Mutating a minibinder against an Acidobacteriota transcriptional regulator

The target is a transcriptional regulator from Acidobacteriota, possibly just one domain of it.

Target sequence: MAELKNPRLRALQSRDAIELLSDKWRIPILHVLSPAPLRSGELQKAMSEVSPKVLTQTLRRMERDGLISRMVYPVVPPKVEYRITSMGRSLLGPLRDLCLWAKAHGKERDQARRNFDRKQENRPAALSH

Starting binder: SDEIEAVKELYDDMEFLMIIFISLISDSSDDDDGDDDVSDWFSSADDAYDDFISVYKDYMRNADSSDSDELRRRVAIAAGKLIVILMSAV

The predicted pose of the binder on its target:
């Protein structure tokens, strides 16, 4: 008996890709989980400047998006680990490429900003008044 | 071996991010090279990078040992500390 809704109705939208990167802590979490599964306490240790509430919320959203999985081991006390998924790992390549673009165009973007700022300072007063 | 390759990929990513963020900060602060906050950031990033490299080397030396899982987790934690510092400049 099939009851599943097909989420593909919204698949491949550019908006969905941008939302995957909307939380600045997702990128660090992906790198931290890439070599090994970690418990929430170990993640908090790696990211001590991030509040426990923000970390938990970020992990929940990443799990919901399929970038990480949450594993519960039935031992006493219960052991909970987070693991990067193959989809989450695949995001690291595109992120590296975006960083390369930013580095390659940094000075060019700075010059464009300076040129714009100089033109704004020299605009005729008639346009202002 | 998959574990070792994942740690090597992380090492490459950390070196890459160090280079990228140092370049971005240096370009943005051309007029502020003597800024105490920028100097403190470089010092913190450099210290965190050195710590990461130290733990990475310990793992690679002991990747076949019974300690390898724990050492791999230490590499991950050190990488996270570095990335958080790098991102604090932006």

All structures and binding changes here are computed by a model, not measured.

Round 1. F16N gives a predicted gain over the starting binder. In helix 1, Phe16 lies against the target's Arg96, Cys99 and Leu100, whereas Asn16 gives up that packing and hydrogen-bonds to the target's Lys103. A small polar group may suit this lysine-flanked spot better than a ring. This variant becomes the template.

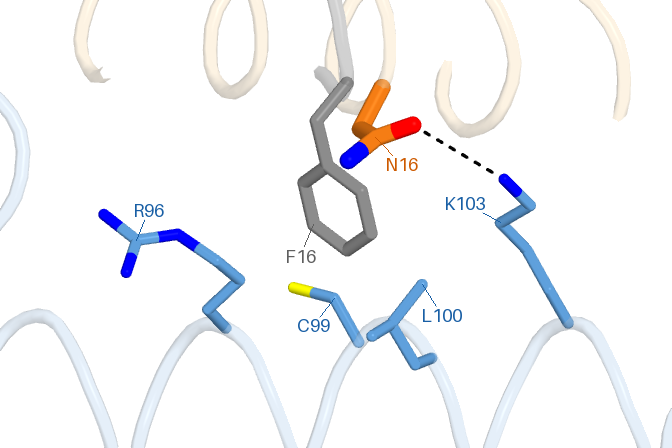
F16N (old side chain gray, new orange) with target Arg96, Cys99, Leu100 and Lys103 in blue. Dashes in these pictures mark polar contacts in a single prediction; the text follows the consensus of the predictions, so the two can differ.

Round 2. A6R with E9D leaves predicted binding about level. In helix 1, Ala6 only grazes the target, while Arg6 reaches its Arg89, where like charges may offset the added packing. Asp9, like Glu9, hardly meets the target's Arg96. Neither mutation is kept.

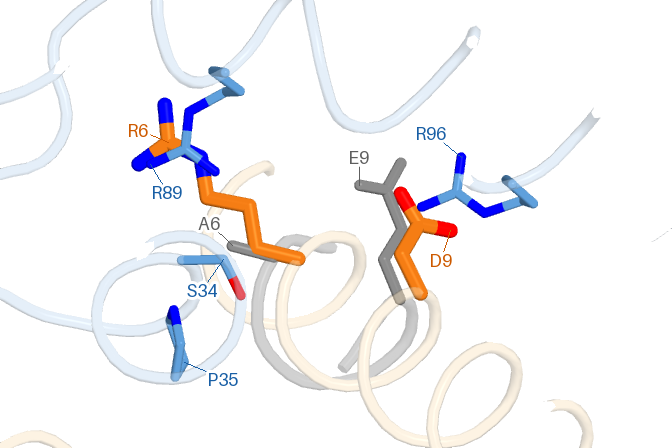
A6R and E9D with target Ser34, Pro35, Arg89 and Arg96.

Round 3. A76L plus G80D brings a large predicted loss, with no reliable binding pose. In the template's helix 3, Ala76 nestles against the target's Val32, Pro35 and Leu38, and Gly80 skims its Val32 and Ala46. Crowding or a charge on this nonpolar surface could be responsible, but the two mutations can't be separated.

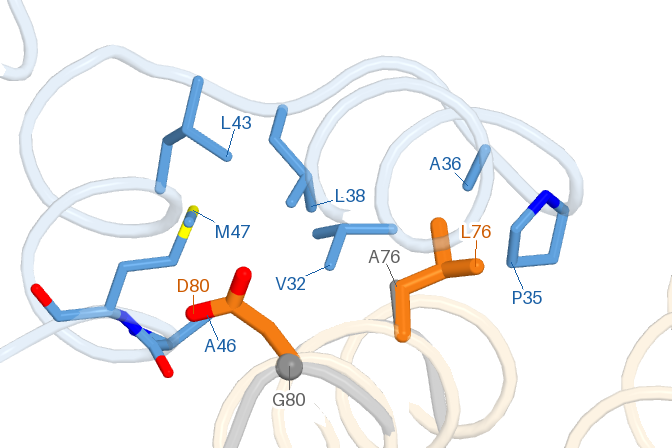
A76L and G80D, overlaid on the template's pose, with target Val32, Pro35, Leu38 and Ala46.

Round 4. R72V and A76V together produce a predicted loss. Arg72, in helix 3, hydrogen-bonds to the backbone of the target's Pro35; Val72 cannot, and rests on its Ala36 instead. Val76 keeps the same partners as alanine. Either mutation could contribute, and the template stands.

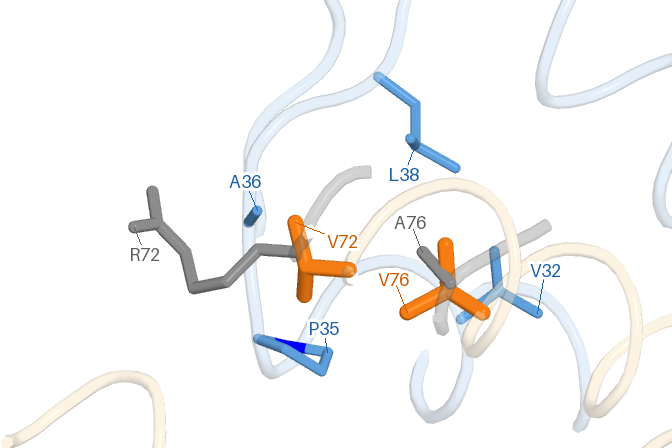
R72V and A76V with target Val32, Pro35, Ala36 and Leu38.

Round 5. For R72Y, the predicted loss is large. Tyrosine touches the target's Ala36 and trades the Pro35 hydrogen bond for one to the Pro37 backbone, while the binder's Ala76 leaves Pro35. A rigid ring seems a poor substitute for flexible, charged arginine along this loop.

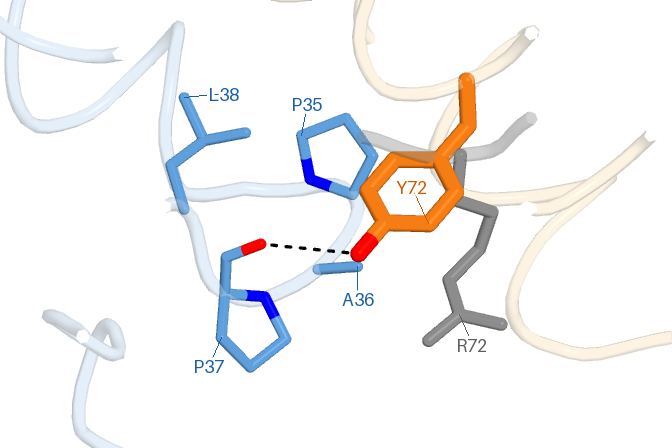
R72Y with target Pro35, Ala36, Pro37 and Leu38.

Round 6. K81F results in a predicted loss. Lys81, in helix 3, lies along the target's Lys45 and Ala46 and makes a backbone-to-backbone hydrogen bond with Ala46. Phenylalanine preserves the bond but not the packing, suggesting that lysine's slender chain fits here better.

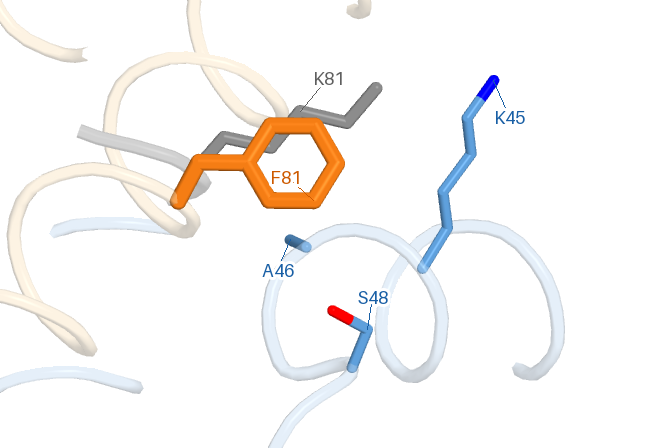
K81F with target Lys45, Ala46 and Ser48.

Round 7. E9D with M14F makes no real predicted difference. In helix 1, Phe14 leans on the target's His31 just as Met14 does, and Asp9 now touches the target's Arg96, while helix 3 sheds some packing. The pair appears tolerated but is not carried forward.

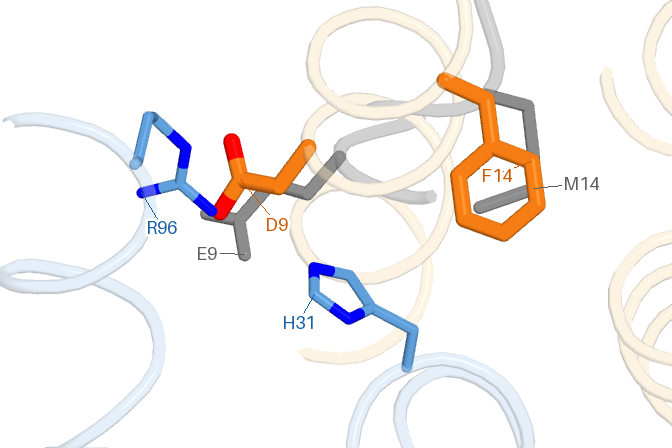
E9D and M14F with target His31 and Arg96.

Round 8. R72Q causes a large predicted loss. Yet glutamine retains the hydrogen bond to the target's Pro35 backbone and adds packing on Pro35 and Ala36. These contacts don't explain the drop; arginine's charge or reach may matter beyond the bond itself.

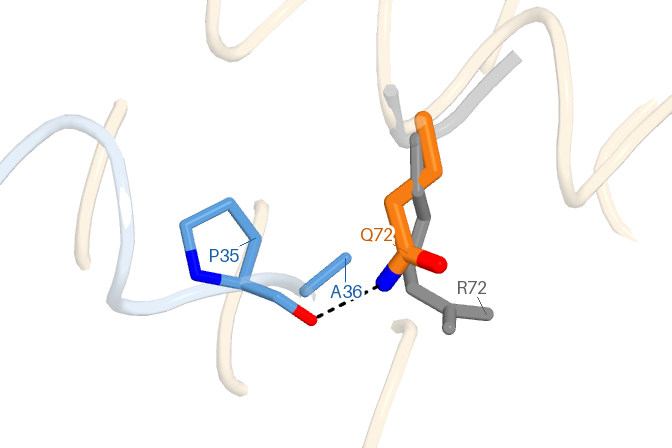
R72Q with target Pro35 and Ala36.

Round 9. R72A also gives a predicted loss. Alanine has no side-chain donor for the target's Pro35 backbone and hardly reaches Pro35 or Ala36. It costs less than glutamine, so the hydrogen bond alone cannot account for the preference for arginine.

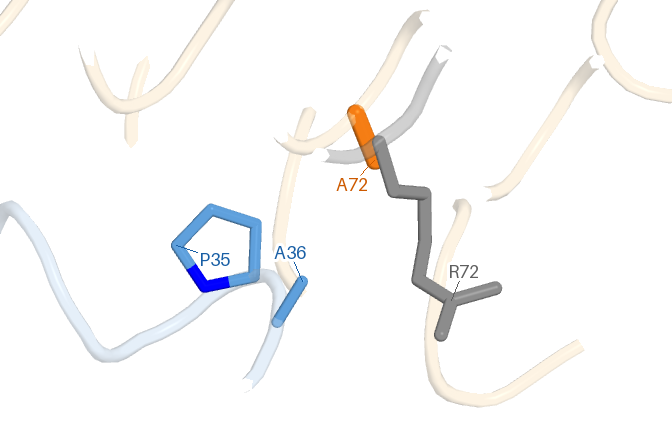
R72A with target Pro35 and Ala36.

Round 10. With V84Q, predicted binding holds steady. Like Val84 in helix 3, glutamine contacts the target's Met47 and Glu49, and it adds hydrogen bonds to the backbone of the target's Ala46, Ser48 and Glu49. The binder's Lys81 loses its hold on Ala46, however, which may cancel the benefit. Valine stays.

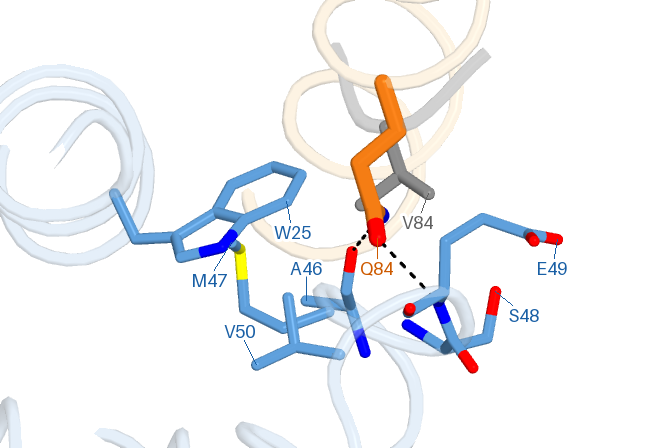
V84Q with target Ala46, Met47, Ser48 and Glu49.

Round 11. L10F combined with R73V leads to a large predicted loss. In helix 1, Phe10 keeps leucine's partners, the target's His31 and Pro35, but the binder's Met14 and Ile83 come off His31. In helix 3, Val73 touches the target's Leu38 and Glu42 but lacks arginine's salt bridge to Glu42. Either disruption could be costly.

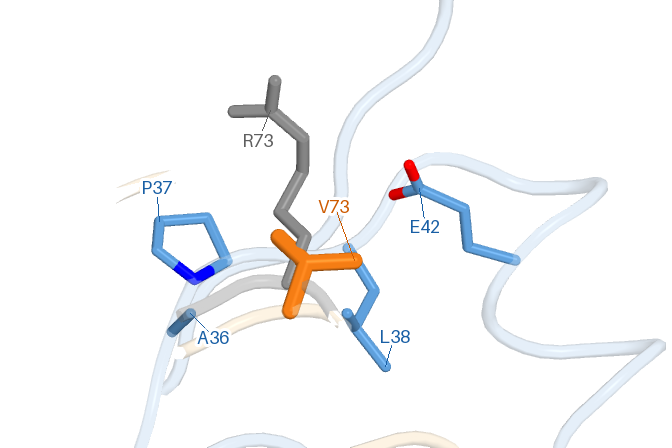
R73V with target Ala36, Pro37, Leu38 and Glu42.

Round 12. V84P yields a predicted loss. Proline keeps valine's contacts with the target's Met47 and Glu49 and adds Trp25. It has no backbone NH, though, so strain in helix 3 plausibly outweighs the extra packing.

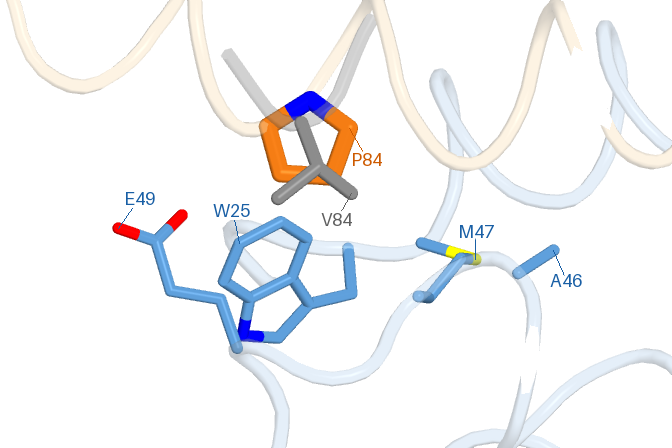
V84P with target Trp25, Ala46, Met47 and Glu49.

Round 13. I20V with I83L delivers a predicted gain. In helix 1, the shorter Val20 moves from the target's Cys99 to Ala102 while staying on Lys103. In helix 3, Leu83 keeps isoleucine's partners, target Pro28 and His31. The binder's Leu17 and Ile19 now meet Cys99 and Lys103 respectively, and its Glu9 pairs with the target's Arg96. Helix 1 may be seated better, though neither mutation can be credited alone. Both join F16N in the template.

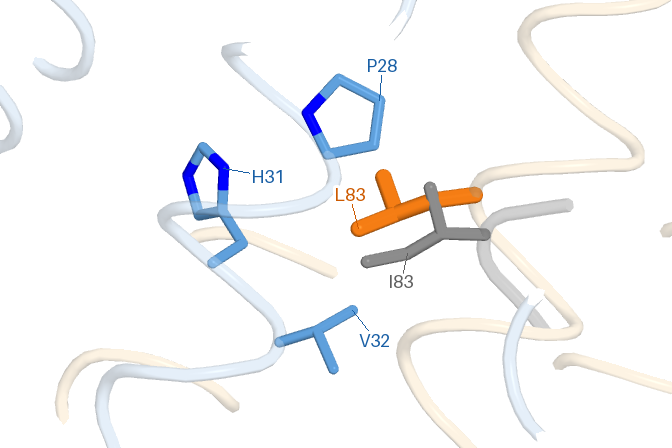
I83L with target Pro28, His31 and Val32.

Round 14. A6I and R73K leave the prediction essentially unchanged. Ile6 makes firmer contact than alanine with the target's Ser34, and Lys73 preserves both the packing on target Leu38 and the salt bridge to Glu42. That fits a preference for positive charge at 73. Neither is adopted.

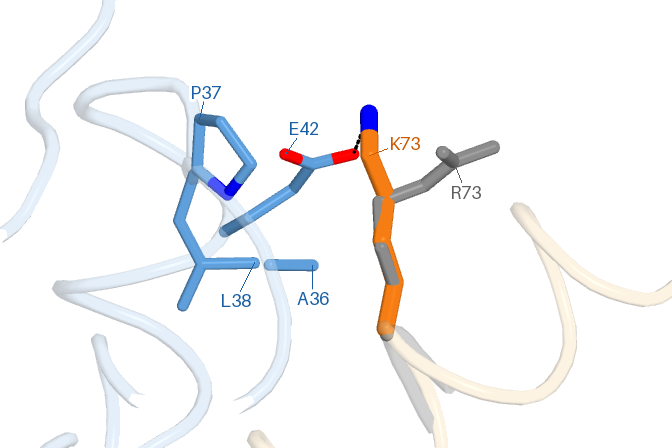
R73K with target Ala36, Pro37, Leu38 and Glu42.

Round 15. S44N is predicted to be neutral, and is not kept. Neither serine nor asparagine at this helix 2 position holds a contact with the target. Salt bridges from binder Glu9 to target Arg96 and from binder Asp27 to target Arg113 both lapse, suggesting that they contribute little.

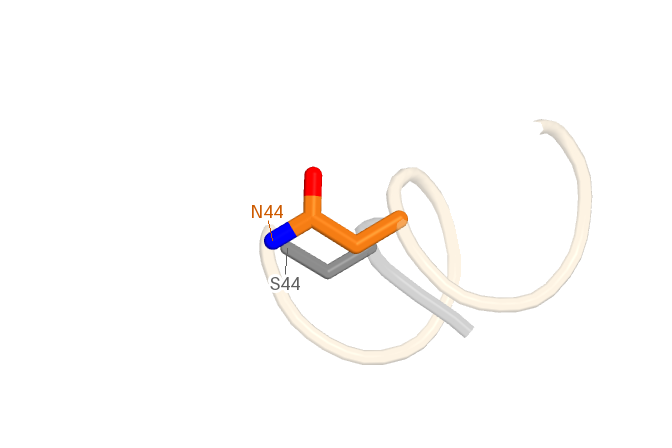
S44N, with no target residue near enough to draw.

Round 16. V90T shows neither a predicted gain nor a loss. At the binder's C-terminus, Val90 hydrogen-bonds through its backbone to the target's Lys24, which Thr90 only brushes. The bond seems dispensable, perhaps because chain ends are mobile. The template is unchanged.

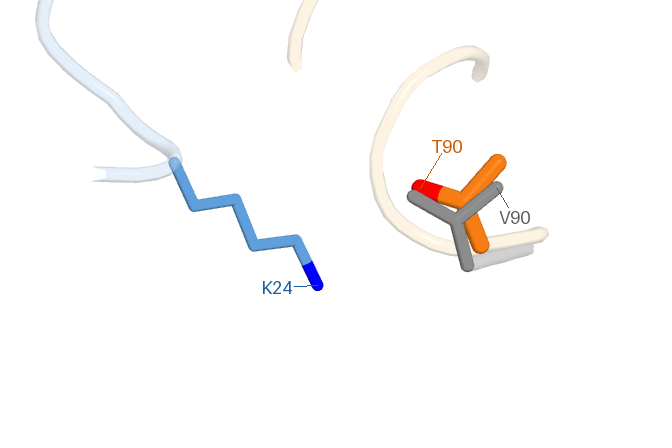
V90T with target Lys24.

Round 17. D27R has little predicted effect. In helix 1, Asp27 pairs with the target's Arg113 but sits near its Asp110; Arg27 pairs with Asp110 but sits near the target's Arg109. Each charge meets one attraction and one repulsion, which probably explains the tie. Aspartate remains.

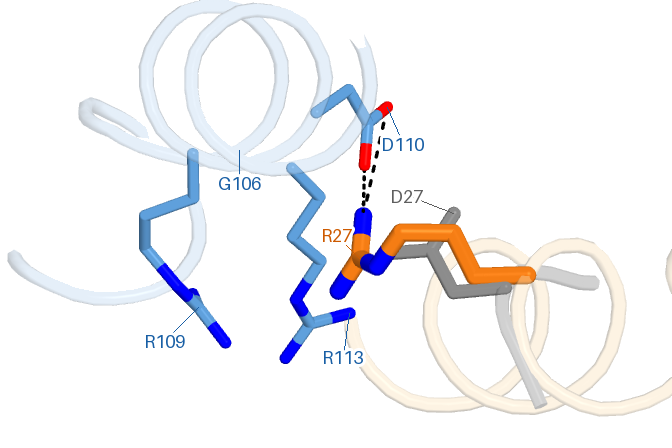
D27R with target Arg109, Asp110 and Arg113.

Round 18. A79T comes out about even with the template in the prediction. Ala79, in helix 3, just grazes the target's Val32, while threonine settles against both His31 and Val32. There seems to be room, but the binder's Ile77 and Asp27 lose contacts elsewhere. The mutation is set aside.

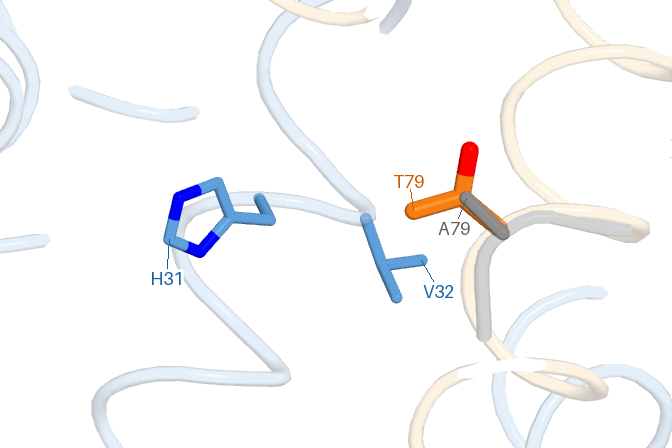
A79T with target His31 and Val32.

Round 19. R72H ends in a predicted loss. Histidine keeps arginine's contact with the target's Ala36 but drops the hydrogen bond to Pro35, and the binder's Ala76 also leaves Pro35. Like the other replacements here, it is shorter than arginine and lacks a dependable positive charge, which may be the common problem.

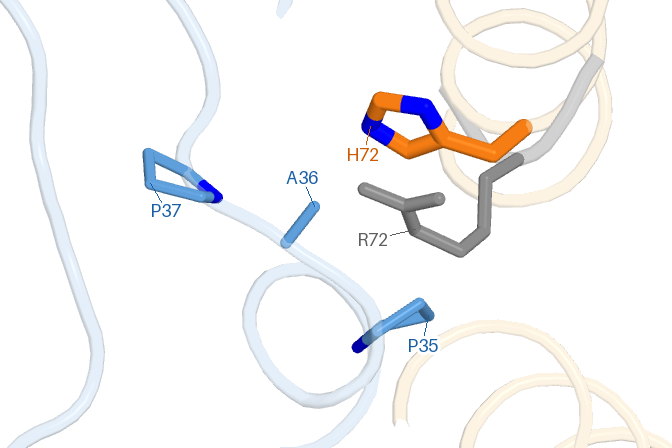
R72H with target Pro35, Ala36 and Pro37.

The best design is the round 13 template, carrying F16N, I20V and I83L. It shows a large predicted gain over the start, with a confidently modelled interface.

Final binder: SDEIEAVKELYDDMENLMIVFISLISDSSDDDDGDDDVSDWFSSADDAYDDFISVYKDYMRNADSSDSDELRRRVAIAAGKLLVILMSAV

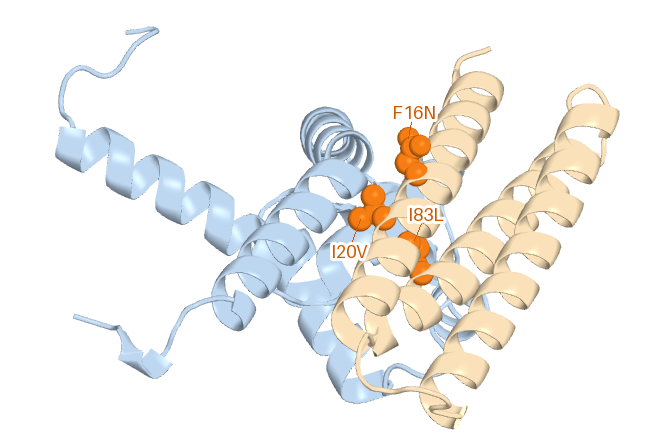
The final complex, with the target pale blue, the binder pale orange and side chains that differ from the start as orange spheres.

The predictions favor a binder that grips this target with helices 1 and 3. In helix 1, they prefer polar Asn16 by the target's Lys103, and compact Val20 as tested alongside Leu83. Binder Leu10, Asp13 and Met14 gather around the target's His31, with Asp13 also pairing with its Arg96, although these positions were never varied alone.

In helix 3, the clearest preference is Arg72 at the target's Pro35 loop, since every replacement brings a predicted loss. The results also point to a positive residue at 73 facing target Glu42, small residues at 76 and 80, lysine at 81 along target Ala46, and an aliphatic side chain at 83 against target Pro28 and His31. Position 84 accepts valine or glutamine.

The predictions argue against phenylalanine at 81, proline at 84, and the pairs A76L with G80D and L10F with R73V. The changes tried at binder positions 6, 9, 14, 27, 44, 79 and 90 offer no predicted gain, even where they add contacts.